# Mutating a nanobody against a Shinella DUF3606 protein

The starting design is a 125-residue nanobody (VHH) modelled with all three CDR loops against a largely helical surface of its target, a DUF3606 domain-containing protein from an unclassified Shinella. Every structure and binding effect here is computed rather than measured, and may be mistaken.

Target sequence: MRQRAGSTMGHARLIYSVDEFADRYSLPLDEAADYHRRFGPDRDELDAFMATKAEADANRARLRRWKN

Starting nanobody: QVQLVESGGGVVQPGRSLRLSCAASGSGFIILLMGWYRQAPGKQRELVASIFVATGRTNYADSVKGRFTISRDNSKNTMYLQMNSLKPEDTAVYYCYANVLILSDTGPSVLKDYWGQGTQVTVSS

Backbone model:
Amino acid sequence: MRQRAGSTMGHARLIYSVDEFADRYSLPLDEAADYHRRFGPDRDELDAFMATKAEADANRARLRRWKN
Amino acid sequence: QVQLVESGGGVVQPGRSLRLSCAASGSGFIILLMGWYRQAPGKQRELVASIFVATGRTNYADSVKGRFTISRDNSKNTMYLQMNSLKPEDTAVYYCYANVLILSDTGPSVLKDYWGQGTQVTVSS
């Protein structure tokens, strides 16, 4: 479950489990599992995805207020 | 919303090279990952190469490592697959793939998968 396709075990500090990722970002478990499957298990890639999504959502909110 | 258009396929002799291109067009999206998949007749579609946009990390199928290189143009939503030392077993339809965030005025961004129409690569004497 926590395995990335093609990854070998042994780099636990470089990866998230689904539970660790969900806890880190306060995500529902099903949402965390979906993101983890798509972009994980590497921490760098999951963190980069979360930062990108947060920025996209923040920019939309600022843009909506500004457009009034 | 998002369209992916592949180009660069063709018929080449073994040992030769081809470069595939995939241009992403449209508005209101952010590309998270791009990649190439291929499907030969009678076989399942398989990942060839992918690139995470934010980190630049690439992944390759074992059968193409050392021969194929995925890259992106940093000024465009275009990625490339340089295919060197082509072999008959590389013959397939190659599909561009992208995983994107779709921006929304009314809610949070949404993950979507997009596929190109495919481009034929034939490696034959």

Numbering runs sequentially along each chain, without an antibody numbering scheme. The binder's L32 (CDR1), F52 (CDR2), and L101 and L111 (CDR3) cover a patch that includes the target's Y35, F39, F49 and T52. Around it, binder R57 pairs with target D42 and E45, binder D113 pairs with target R38, and binder S109 hydrogen-bonds to target K53 and D57.

All mutations are in the binder. Each mutant is built from and compared with the baseline, the best design so far.

## D105W

True or false: does D105W strengthen binding to the target? False; predicted binding is essentially unchanged.

In CDR3, D105 makes a backbone hydrogen bond to target R64. Tryptophan gives this up and lies against target L63, while binder F52 picks up target A48. The gains and losses may simply cancel, and the baseline stays.

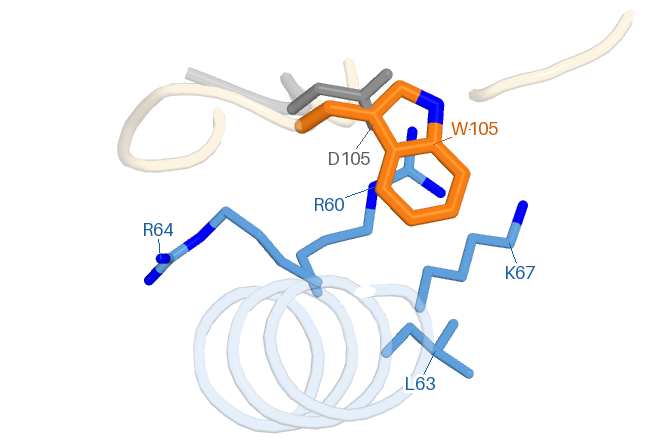
D105W near target R60, L63, R64 and K67, with the old side chain in gray, the new one in orange and target residues in blue. Dashes in these pictures mark polar contacts in a single prediction; the discussion ignores those that don't recur across predictions.

## L32M + L101N

How would you describe the impact of L32M + L101N on binding? Strongly negative, by prediction.

Binder L32 normally rests on target F39, F49 and T52, and L101 on target T52 and K53. The mutant cannot be placed reliably on the target. A flexible methionine and a polar asparagine may cover this greasy patch poorly, but their effects cannot be separated. Neither is kept.

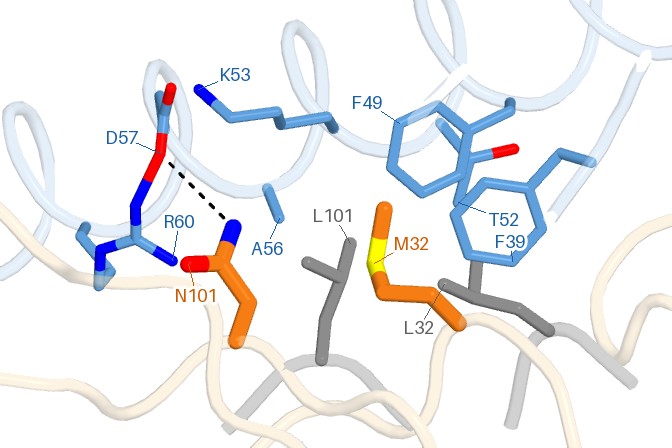
L32M + L101N with target F39, F49, T52 and K53.

## F52R

Does F52R make this nanobody a better binder? Yes, the prediction says it does.

F52 in CDR2 leans on target F39 and E45. Arginine preserves that packing and adds a salt bridge to E45 and a hydrogen bond to the F39 backbone. Binder R57 also gains a salt bridge to target D44. A long stem with a positive tip seems well suited to this border between aromatic and acidic surface. F52R enters the baseline.

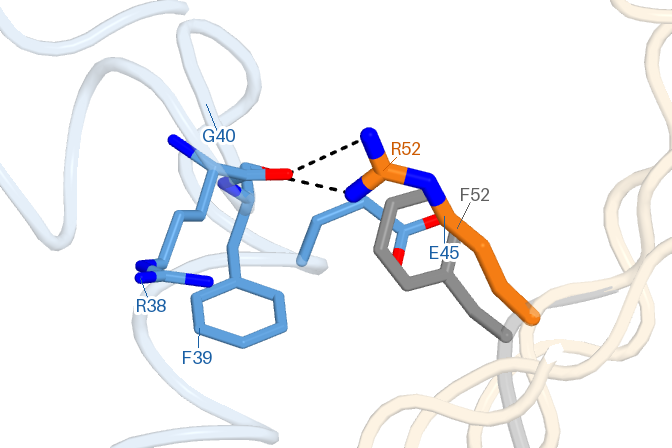
F52R beside target R38, F39, G40 and E45.

## L32F

What does L32F do to binding? It is expected to weaken it.

In the current baseline, this CDR1 leucine touches target F39 and F49. Phenylalanine touches both and reaches T52 as well, so the contacts alone do not explain the decline. The rigid ring may fit the space awkwardly. Leucine stays.

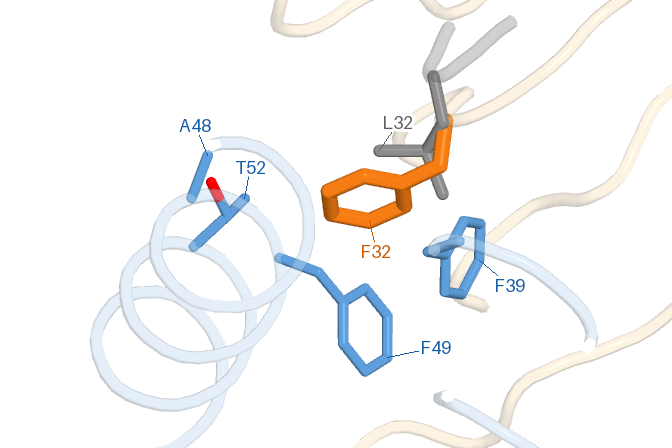
L32F among target F39, A48, F49 and T52.

## L103H

Is the L103H mutant predicted to strengthen or weaken binding? To weaken it.

L103 in CDR3 only grazes target A56. Histidine settles against target R60, but binder S109 loses a hydrogen bond to target K53. The new contact may come at the price of disturbing the loop further along. The baseline is unchanged.

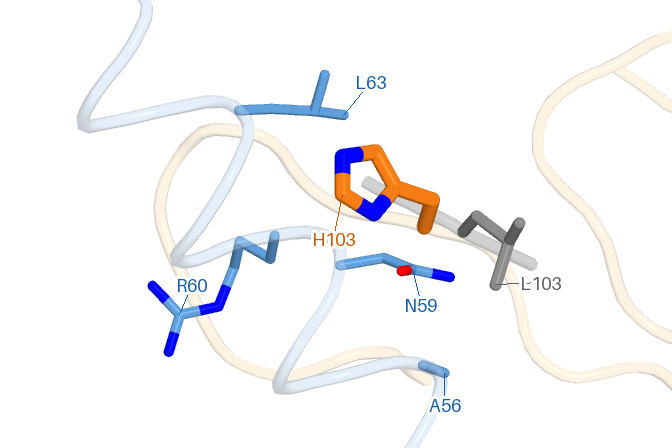
L103H near target A56, N59, R60 and L63.

## L32I

Does the L32I mutant gain or lose affinity for the target? It gains predicted affinity.

Isoleucine keeps leucine's contacts with target F39 and F49 and adds T52, while binder L101 now reaches target F49. Phenylalanine touched the same target residues from position 32 and fared worse, so the advantage probably lies in isoleucine's compact shape and how it fits with its neighbors. L32I joins F52R in the baseline.

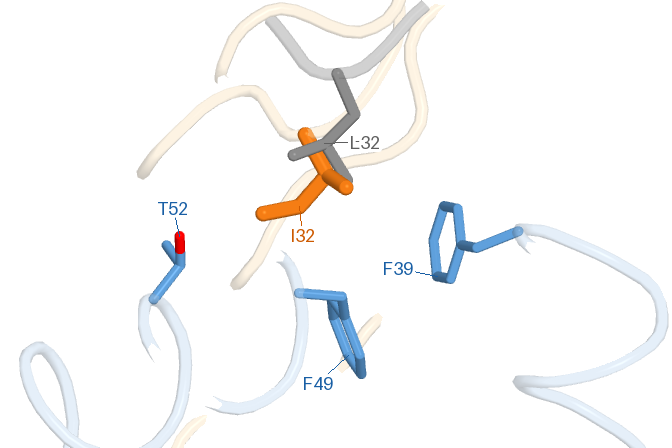
L32I against target F39, F49 and T52.

## L103H alongside I32

True or false: does L103H strengthen binding on this baseline? False; modelled binding gets weaker.

Here L103 rests on target L63, a natural hydrophobic pairing. Histidine exchanges it for target R60, and a hydrogen bond from binder S109 to target K53 again disappears. The repeat suggests that these CDR3 positions influence each other. The mutation is set aside.

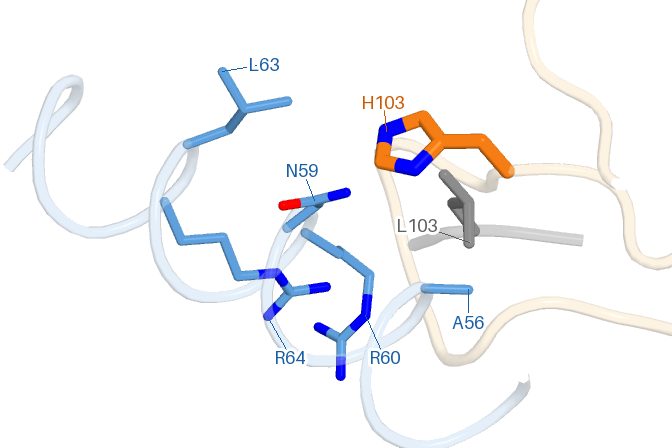
L103H with target A56, R60, L63 and R64.

## D105W alongside R52 and I32

How would you describe the impact of D105W on binding now? Negligible, according to the prediction.

D105 makes only a glancing contact with target R60. Tryptophan spreads across target L63, R64 and K67 and makes a backbone hydrogen bond to R64. These extra contacts bring no clear benefit, perhaps because they lie at the rim of the interface. D105 remains.

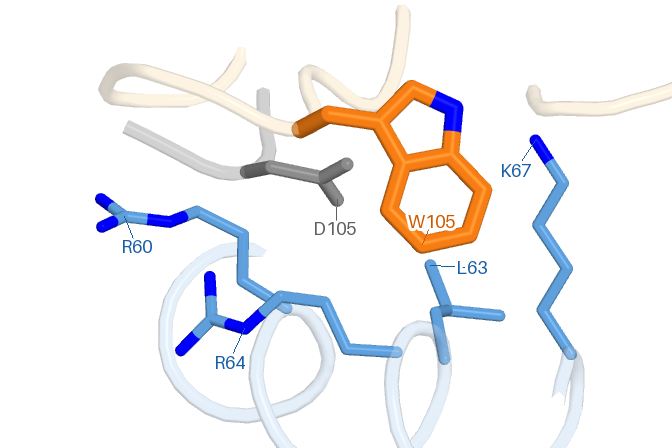
D105W beside target R60, L63, R64 and K67.

## R57Y

Does R57Y make the nanobody a better binder? No, it is predicted to be a worse one.

R57 in CDR2 forms salt bridges with target D42 and E45. Tyrosine still lies against E45 but has no charge to pair with either. This acidic corner appears to need a positive partner, and arginine is retained.

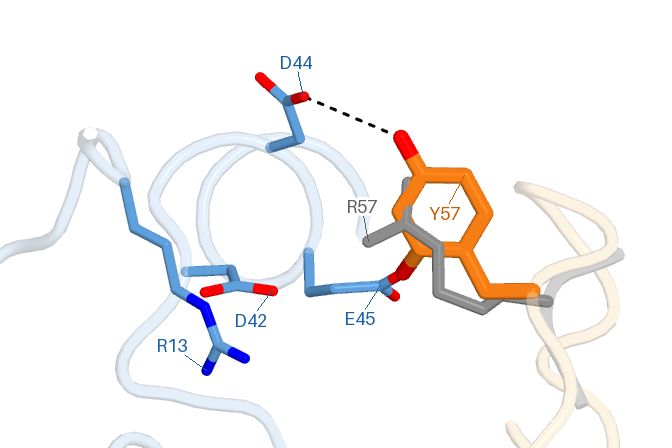
R57Y near target D42, D44 and E45.

## S109P

What does S109P do to binding? It weakens it in the model.

S109 in CDR3 hydrogen-bonds to target K53 and D57 through both backbone and side chain. Proline has neither a hydroxyl nor a backbone NH, and it merely rests against target A56 and D57. Losing the polar network is the likely cost, so serine stays.

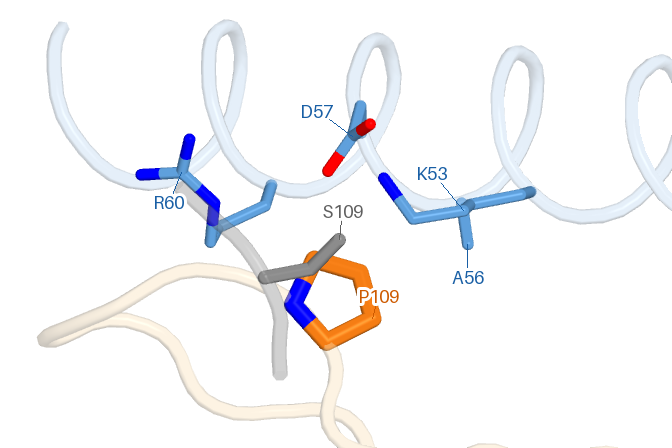
S109P with target K53, A56, D57 and R60.

## I32L + L101F

Is I32L + L101F predicted to strengthen or weaken binding? To weaken it greatly.

Binder I32 covers target F39, F49 and T52, and L101 covers target F49, T52 and K53. The mutant has no dependable bound arrangement. It differs from the earlier F52R baseline only by L101F, which points to phenylalanine as the main problem, perhaps through crowding. Both mutations are dropped.

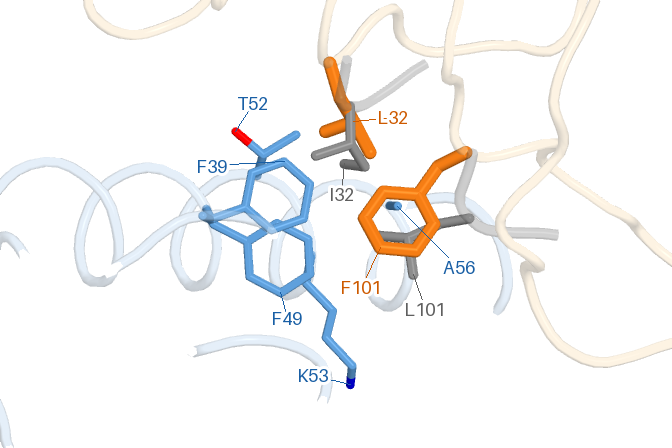
I32L + L101F among target F39, F49, T52, K53 and A56.

## R52I

Does the R52I mutant gain or lose affinity? It loses a great deal of predicted affinity.

Binder R52 lies against target F39 and E45 and forms a salt bridge with E45. Isoleucine hardly reaches E45 and leaves F39, and binder L101 loses target T52. The original phenylalanine was also uncharged but spanned F39 and E45, so reach probably matters along with charge. R52 is kept.

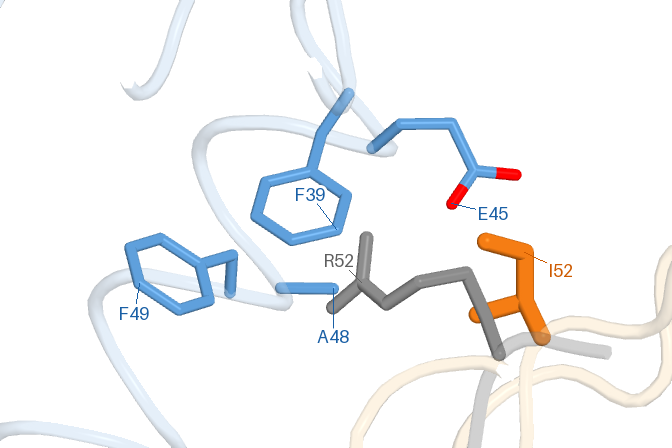
R52I near target F39, E45, A48 and F49.

## D105Q

True or false: does D105Q strengthen binding? False; computed binding hardly moves.

Aspartate and glutamine both just brush target R60. With acidic, neutral polar and aromatic side chains faring alike, this CDR3 position seems to contribute little. The baseline keeps D105.

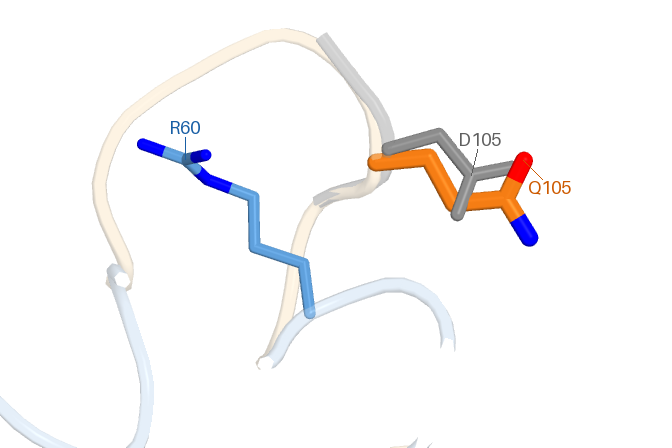
D105Q beside target R60.

## G26A + L111I

How would you describe the impact of G26A + L111I on binding? It is predicted to be sharply negative.

Position 26 in CDR1 makes no lasting target contact with either residue. In CDR3, L111 sits on target Y35, F39 and F49. Isoleucine keeps Y35 and F49 but trades F39 for R38, while binder N99 moves against F39. A poorer fit in this aromatic cluster is plausible, although replacing glycine could also strain CDR1. Neither mutation is tested alone, and neither is kept.

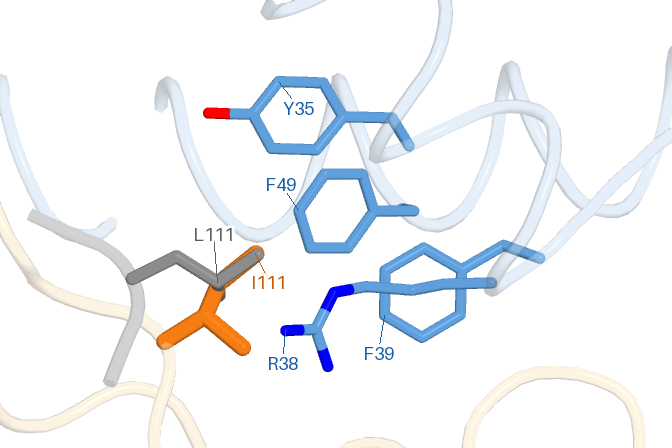
L111I against target Y35, R38, F39 and F49.

## F29L + I30F

Does F29L + I30F make the nanobody a better binder? No, it is expected to be a worse one.

Both positions lie in CDR1. Residue 29 has no persistent target contact before or after. I30 touches target A56, and phenylalanine extends this to T52 and E55. The contacts do not account for the decline, which could come from either mutation reshaping the loop. The baseline stands.

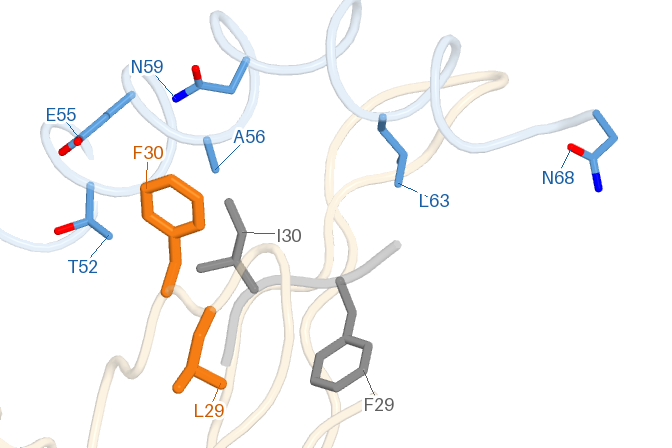
F29L + I30F near target T52, E55 and A56.

## N99D + L103H

What does N99D + L103H do to binding? It strengthens predicted binding.

N99 in CDR3 only skims target R38 and F39. Aspartate forms a salt bridge with R38 and sits against F39, which binder L33 now touches too. Histidine at 103 again trades target L63 for R60, but this time binder S109 keeps its hydrogen bonding to target K53.

L103H alone was unfavorable on this same baseline, so N99D and its new charge pair probably drive the gain. Whether histidine helps in its company is unknown, because N99D is never tested alone. Both mutations are carried forward.

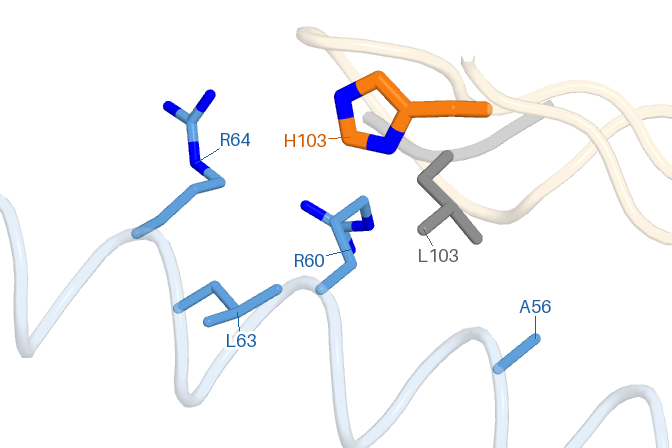
L103H with target A56, R60, L63 and R64.

## The resulting design

The best design overall is L32I + F52R + N99D + L103H. It is predicted to bind far better than the starting nanobody, and its interface is modelled with confidence.

Final nanobody: QVQLVESGGGVVQPGRSLRLSCAASGSGFIIILMGWYRQAPGKQRELVASIRVATGRTNYADSVKGRFTISRDNSKNTMYLQMNSLKPEDTAVYYCYADVLIHSDTGPSVLKDYWGQGTQVTVSS

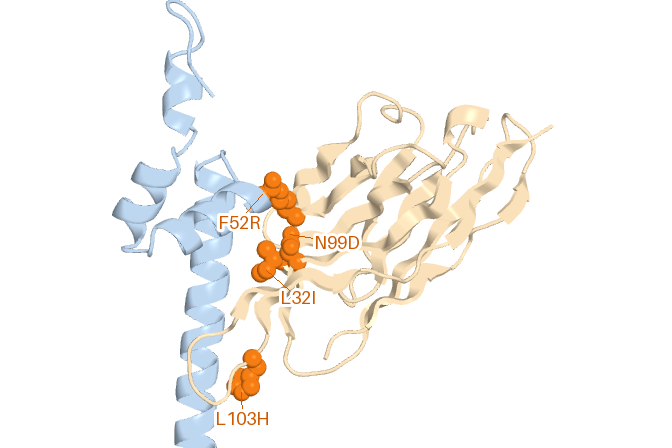
The whole final complex, with the target in pale blue, the binder in pale orange and side chains that differ from the start as orange spheres.

## What this target wants from a binder

The predictions favor closely fitted aliphatic side chains over the patch around target F39 and F49: isoleucine at binder position 32 and leucine at 101 and 111. Phenylalanine fares poorly at 32 and 101. Mutants containing L101N or L111I also fare badly, though each carries another mutation.

Around that patch, they favor complementary charges. Arginines at binder positions 52 and 57 meet the target's acidic D42, D44 and E45, and aspartates at 99 and 113 meet target R38. Serine at binder position 109 supplies hydrogen bonds to target K53 and D57.

The changes to avoid, by these predictions, are removing either arginine, placing proline at 109 and introducing L103H by itself. Position 105 tolerates the substitutions tried without rewarding them, a reminder that touching more of the target does not necessarily improve predicted binding.